# Tuning a helical minibinder against a Thermococcus YbhB/YbcL protein

The starting design is a 68-residue minibinder, two helices joined by a short loop, that lies across a loop-rich face of a YbhB/YbcL family Raf kinase inhibitor-like protein from Thermococcus. All structures and binding effects here are computed predictions, not measurements.

Target sequence: MDLEIGSVFHNGEYIPVEFTCDGENVNPPIFIGHIDPEVKSLVIIMDDPDAPGGTFTHWIAWNIPPLGEIPKGVPKQPEVDAPVHVIQGRNDFGMVGYGGPCPPRGHGIHHYHFKVYGLDTTLNLRPGSGRRELEEAMKGHVVQWGELVGLYRRD

Starting design: REFDIEDFEKDFEILEKWFQNIVEYYREVVENGEDIEEFEKALRNFIQYFESLMREFREFLEEIRERR

Predicted complex (target, then binder):
Amino acid sequence: MDLEIGSVFHNGEYIPVEFTCDGENVNPPIFIGHIDPEVKSLVIIMDDPDAPGGTFTHWIAWNIPPLGEIPKGVPKQPEVDAPVHVIQGRNDFGMVGYGGPCPPRGHGIHHYHFKVYGLDTTLNLRPGSGRRELEEAMKGHVVQWGELVGLYRRD
Amino acid sequence: REFDIEDFEKDFEILEKWFQNIVEYYREVVENGEDIEEFEKALRNFIQYFESLMREFREFLEEIRERR
Repeated sequence: MDLEIGSVFHNGEYIPVEFTCDGENVNPPIFIGHIDPEVKSLVIIMDDPDAPGGTFTHWIAWNIPPLGEIPKGVPKQPEVDAPVHVIQGRNDFGMVGYGGPCPPRGHGIHHYHFKVYGLDTTLNLRPGSGRRELEEAMKGHVVQWGELVGLYRRD
Repeated sequence: REFDIEDFEKDFEILEKWFQNIVEYYREVVENGEDIEEFEKALRNFIQYFESLMREFREFLEEIRERR
């Protein structure tokens, strides 16, 4: 791992309610440091390995410009043109874009992994594609990666 | 944890919207040949959440009956 991934919460801290199903349910800003000049695009995969049914995918997006920040509140649509061009896929809620933490009440603390990958290319993958298709398209192109882990629980 | 009717109402509204997303996803699988296995996973996750919410509501019913 050689990308440094940050947000408005530190690694191992609770994700603010604004970014969860208990609030506005928008993505947090993601800050990406140490991006190598060979990186042509970024991919983000956010998931929760603690979900009762196995790893739950909350957010997938690709062809993100390597500009050091993914802004807060990216519109929930397959292709976003402004303020930056971003392509988004389908999450495990069955929707396109970001779906925030929403663990079952009383289930305890879940760990949410914001994994960011630096690719040496852009991807020619249909907007709205699923995680399996994204991971297949990424093979052989990942040159950097890093992650941020946030916590959330509902009582 | 103790049952809270306002929490249940909020969670049920989340579930209703989640269900609409699942229905739309299924339509895309049928129309566009999207990955049926990923859809099945999404549906399973929805069902598990729904079942968890219903169990909580049943436990509330039992509490009401015990208070009589």

On the binder's first helix, Asp7 and Asp11 pair with target Arg105, while Trp18 rests against target Phe56 and Phe93. The connecting loop and the start of the second helix offer acidic side chains to target Arg90, Arg126 and Arg132. Below, residues belong to the binder unless marked as the target's.

## 1. N45P

N45P is predicted to destabilize the complex, so the starting sequence remains the working design. Proline touches target Phe56 just as Asn45 did, but it lacks a backbone NH and probably distorts the second helix.

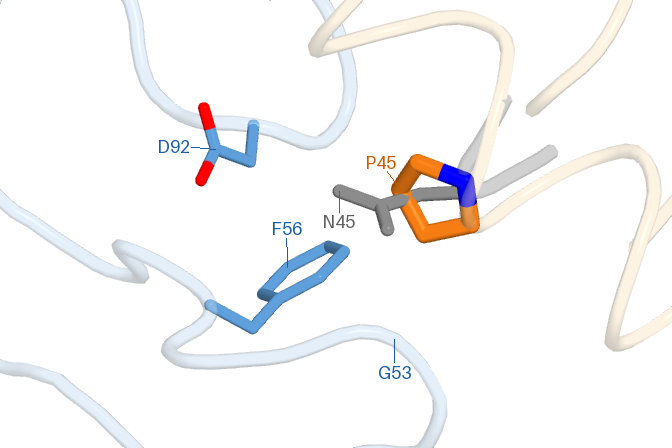
N45P near target Gly53, Phe56 and Asp92, with the old side chain gray, the new one orange and target residues blue. Only one of the repeated predictions is pictured each time, with dashes for its possible hydrogen bonds; the discussion ignores those that don't recur across predictions.

## 2. E34Y

E34Y is predicted to stabilize the complex and joins the working design. In the loop, Glu34 formed salt bridges with target Arg90 and Arg126. Tyr34 instead lies along target Arg126, Gly128 and Ser129 and hydrogen bonds to the backbone of target Pro127. The backbones of Asn32 and Gly33 also gain bonds to target Arg126. A close fit between the loops appears to outweigh exposed charge pairs.

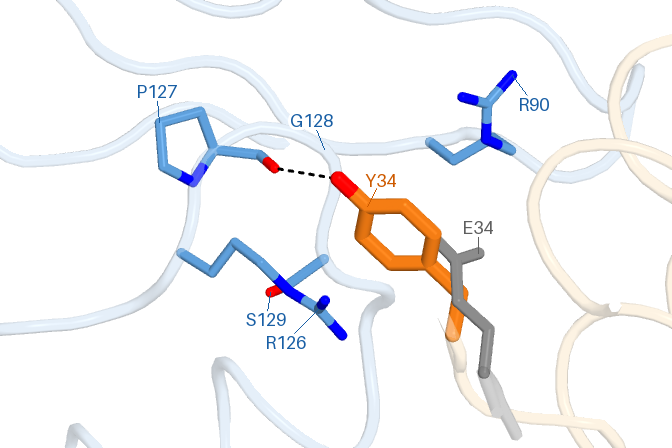
E34Y beside target Arg90 and Arg126 through Ser129.

## 3. D11Q+A42V

With D11Q+A42V, the prediction is a much less stable complex. Asp11 paired with target Arg105 and Arg154, whereas neutral Gln11 keeps only a hydrogen bond to the latter. On the second helix, Val42 retains alanine's contact with target Asp92 and adds target Gly94. Lost charge is a plausible cause, though added bulk may contribute.

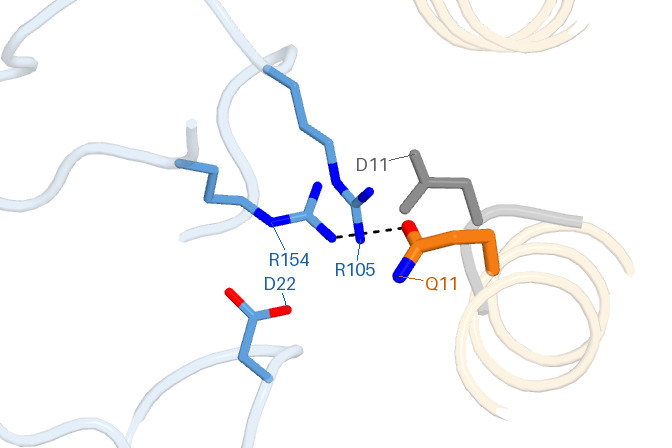
D11Q with target Asp22, Arg105 and Arg154.

## 4. K10R+E38Y

K10R+E38Y is also predicted to destabilize the complex strongly. On the first helix, Arg10 loses lysine's salt bridge to target Asp22 and approaches the like-charged target Arg105. On the second, Tyr38 turns toward target Asn91 and Asp92, abandoning glutamate's hydrogen bond to the backbone of target Arg132. This candidate alone cannot separate the effects.

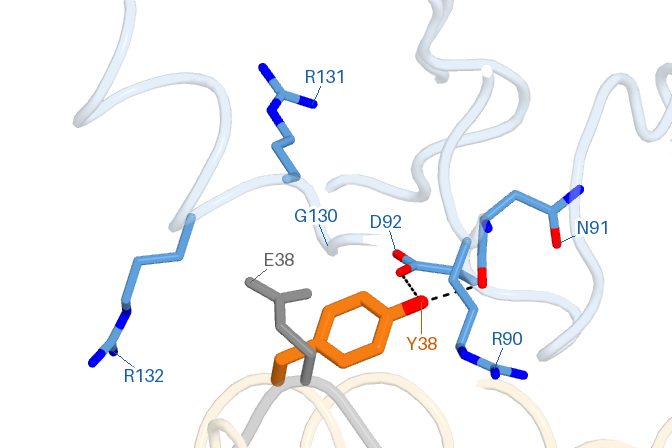
E38Y among target Asn91, Asp92, Gly130 and Arg132.

## 5. Y34Q+Y49I

Predicted stability of the complex falls with Y34Q+Y49I. Gln34 only grazes target Arg90 and Gly128, giving up tyrosine's fit along the target loop. On the second helix, Ile49 still touches target Pro104 but cannot reproduce Tyr49's hydrogen bond to target Arg154. Either lost ring could matter.

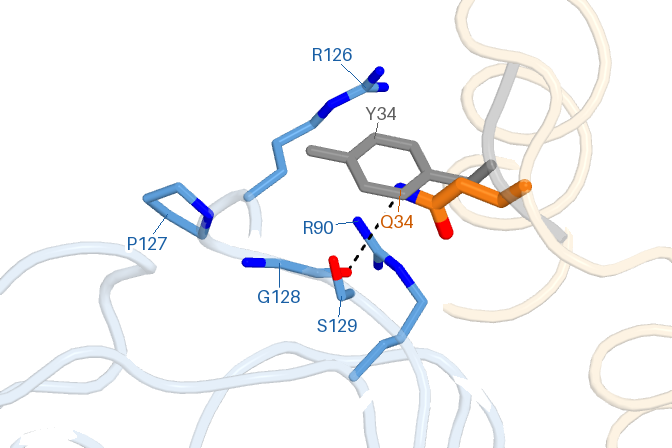
Y34Q beside target Arg90, Arg126 and Gly128.

## 6. R1K+A42L

The R1K+A42L candidate is predicted to destabilize the complex. At the N-terminus, Lys1 keeps arginine's contact with target Asp155 but leaves target Arg105. Leu42 meets target Asp92, as alanine did. Both larger residues tried at position 42 accompany losses, suggesting limited room, although neither is tested alone.

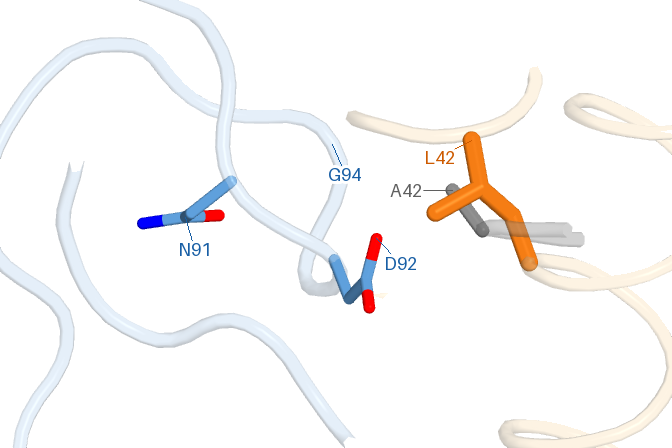
A42L facing target Asn91, Asp92 and Gly94.

## 7. N21H+K41H

N21H+K41H leaves predicted stability about the same and is not kept. His21 preserves the first helix's contact with target Met95. On the second helix, His41 replaces lysine's salt bridge to target Asp92 with a hydrogen bond and loses the bond to the backbone of target Thr55. A polar partner may be enough here.

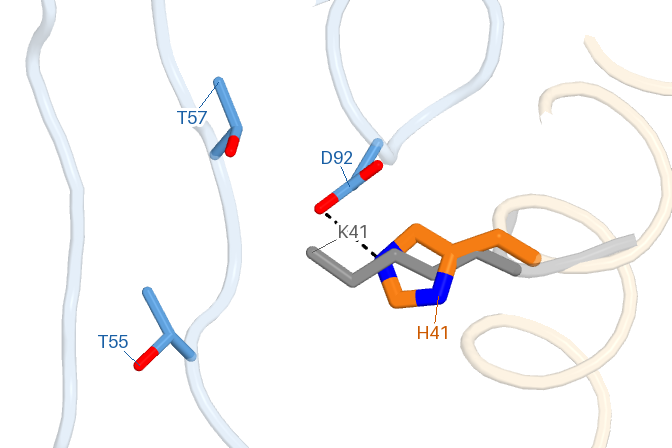
K41H with target Thr55, Thr57 and Asp92.

## 8. N32E+E38K

A large destabilization of the complex is predicted for N32E+E38K. Glu32, ending the first helix, trades a backbone hydrogen bond to target Arg126 for a salt bridge. Lys38 pairs with target Glu133 but loses the bond to the backbone of target Arg132, and Tyr34 loses part of its hold. The new salt bridges apparently cannot repay the disrupted backbone contacts.

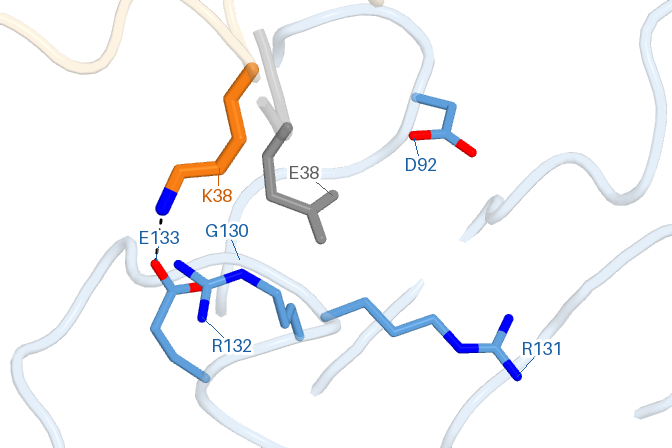
E38K near target Gly130, Arg132 and Glu133.

## 9. Y25F+Y49F

Y25F+Y49F, which removes a hydroxyl from each helix, is predicted to destabilize the complex. Phe25 keeps tyrosine's contacts with target Arg90 and Gly94, but Phe49 no longer holds target Pro104 or Arg154. Hydrogen bonds around the binder's loop also disappear, so the cost may extend beyond position 49.

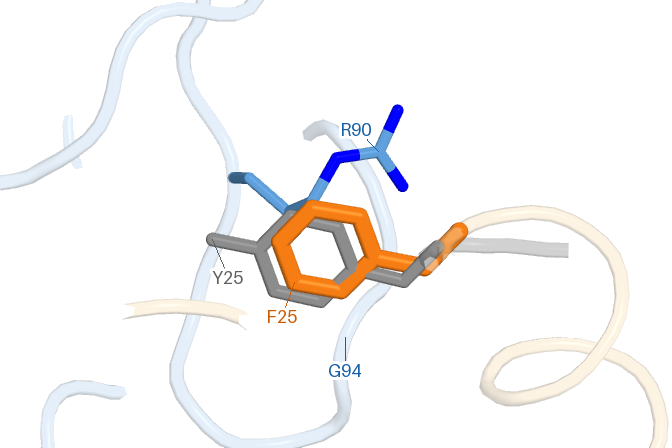
Y25F against target Arg90 and Gly94.

## 10. Y34M+N45I

The modelled complex is less stable with Y34M+N45I. Ile45 keeps asparagine's contact with target Phe56 and adds target Asp92, whose charge it cannot satisfy. Met34, like glutamine before it, merely brushes target Arg90 and Gly128. Flexible chains seem to be poor replacements for Tyr34.

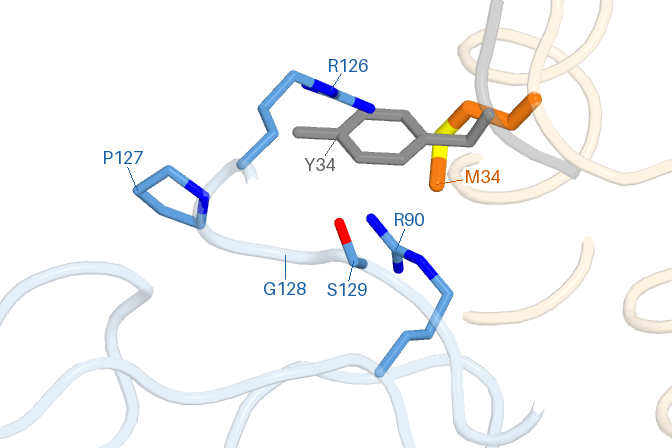
Y34M beside target Arg90, Arg126 and Gly128.

## 11. E28D+E38D

E28D+E38D is predicted to stabilize the complex, and both substitutions enter the working design. On the first helix, Asp28 forms a salt bridge with target Arg90, which Glu28 was scarcely contacting. Asp38 keeps the bond to the backbone of target Arg132 and avoids the like charge of target Asp92, though it now nears target Glu133. The shorter acids may position their charges with less flexibility to lose, but neither earns the credit alone.

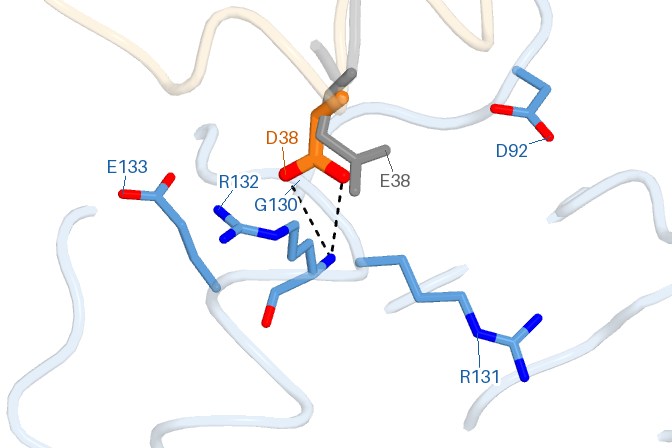
E38D with target Asp92, Gly130, Arg132 and Glu133.

## 12. I14F+I22L

I14F+I22L further stabilizes the modelled complex, and both first-helix substitutions are carried forward. Ile14 touched target Cys21 and Cys102, while Phe14 spans target Cys102 and Phe93, plausibly extending the aromatic cluster around Trp18. Position 22 only skims target Phe93 and Gly94 before and after. The contacts point to Phe14, though Leu22 could help by favoring the helix.

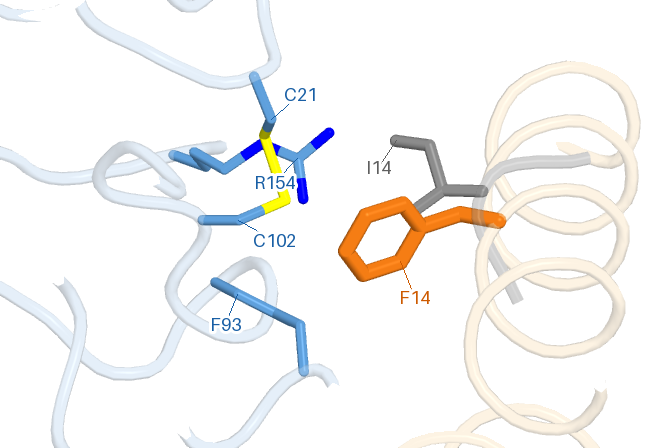
I14F among target Cys21, Phe93 and Cys102.

## 13. N32E+R44K

Essentially no change in stability is predicted for N32E+R44K, so the working design stands. Glu32 keeps the bond to target Arg126, made through its own backbone. On the second helix, Lys44 is as marginal to target Gly53 as arginine was. This tolerance suggests E38K was the main problem in candidate 8, although the background has changed.

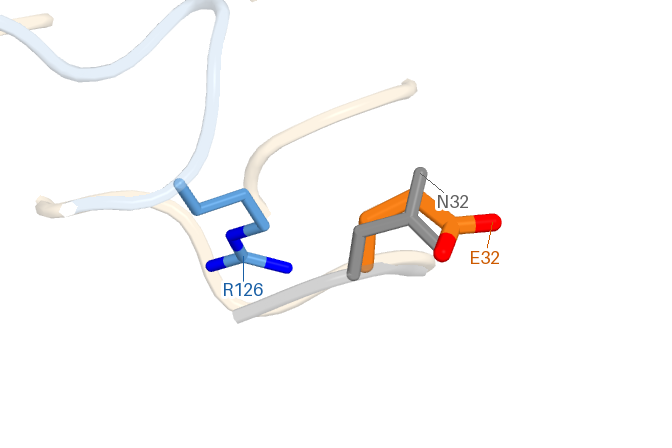
N32E next to target Arg126.

## 14. K10R

K10R alone is predicted to be roughly neutral and is not adopted. Lys10 has no consistent target contact by now, and Arg10 only adds proximity to target Arg105. That casts suspicion on E38Y in candidate 4, with the caveat that Lys10 had a salt bridge to lose there.

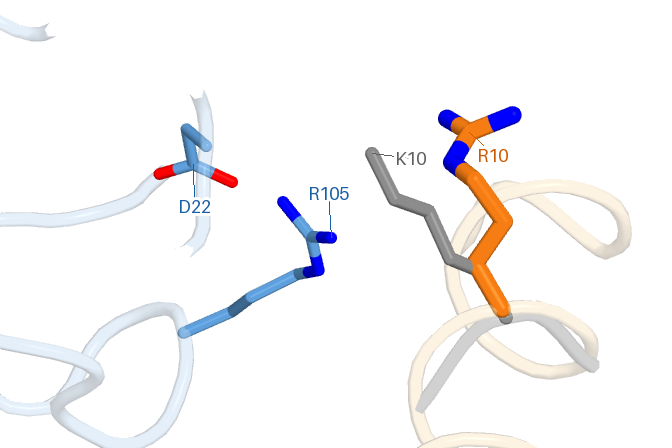
K10R near target Asp22 and Arg105.

## 15. G33A+Q48R

G33A+Q48R is predicted to destabilize the complex severely. No reliable binding arrangement emerges, so new contacts cannot explain the result. In the working design, Gly33 bonds through its backbone to target Arg126, and Gln48 on the second helix rests on target Pro52 and Gly53. Alanine might hinder a turn that needs glycine, or arginine might fit poorly.

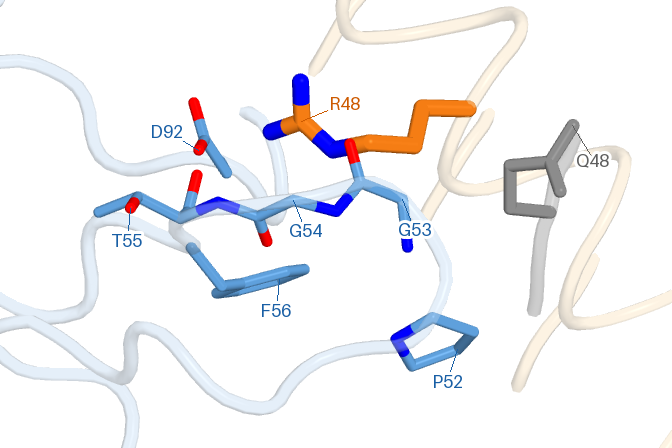
Q48R, laid onto the earlier design's pose, near target Pro52, Gly53 and Phe56.

## 16. Q48E+Y49W

Q48E+Y49W makes little difference to predicted stability and is left out. Glu48 preserves glutamine's contacts with target Pro52 and Gly53. Like tyrosine, Trp49 covers target Pro103 and Pro104 and bonds to the backbone of target Cys102. It loses the bond to target Arg154, which seems dispensable in this setting.

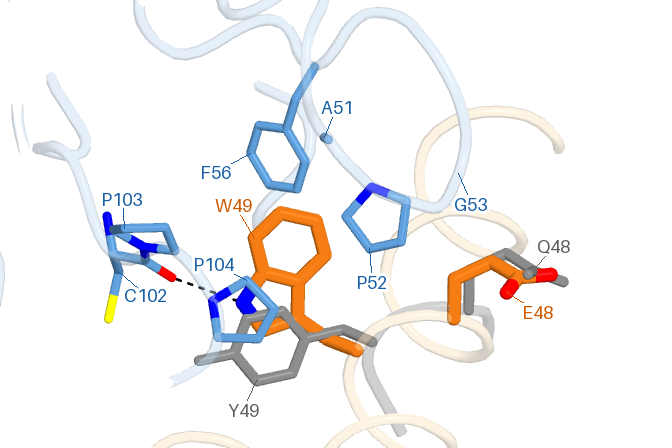
Q48E+Y49W with target Pro52, Gly53, Cys102, Pro103 and Pro104.

## The final design and what the predictions favor

The best design carries I14F+I22L+E28D+E34Y+E38D. It is predicted to form a far more stable complex than the start, with a confidently modelled interface.

Final sequence: REFDIEDFEKDFEFLEKWFQNLVEYYRDVVENGYDIEDFEKALRNFIQYFESLMREFREFLEEIRERR

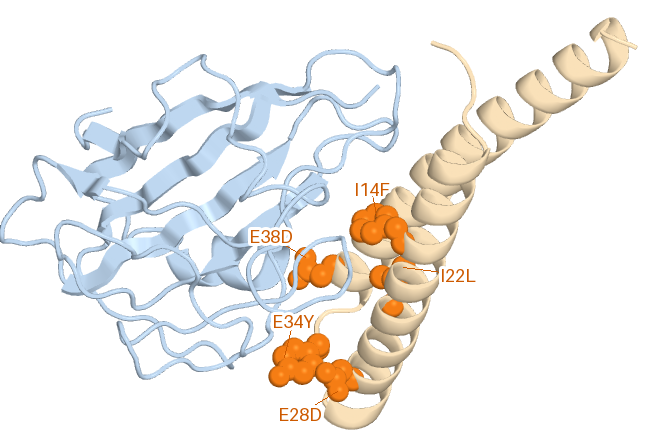
The final complex, with the target pale blue, the binder pale orange and side chains that differ from the start as orange spheres.

The predictions favor an aromatic center, with Phe14 and Trp18 covering target Phe56, Phe93 and Cys102. Around it, acids meet arginines: Asp7 and Asp11 at target Arg105, Asp28 at target Arg90, and Asp35 and Asp38's neighbor Glu37 at target Arg132.

Backbone recognition also appears important. Tyr34, the only gain isolated by a single substitution, fits along target Arg126 through Ser129. Position 38 suits an acid that accepts hydrogen bonds from the backbone of target Arg131 and Arg132, and position 49 suits an aromatic that can donate one.

The predictions argue against proline at position 45. Less directly, since the evidence comes from paired substitutions, they discourage neutralizing Asp11, enlarging Ala42, replacing Tyr34 with a flexible chain, putting tyrosine or lysine at 38, and combining G33A with Q48R.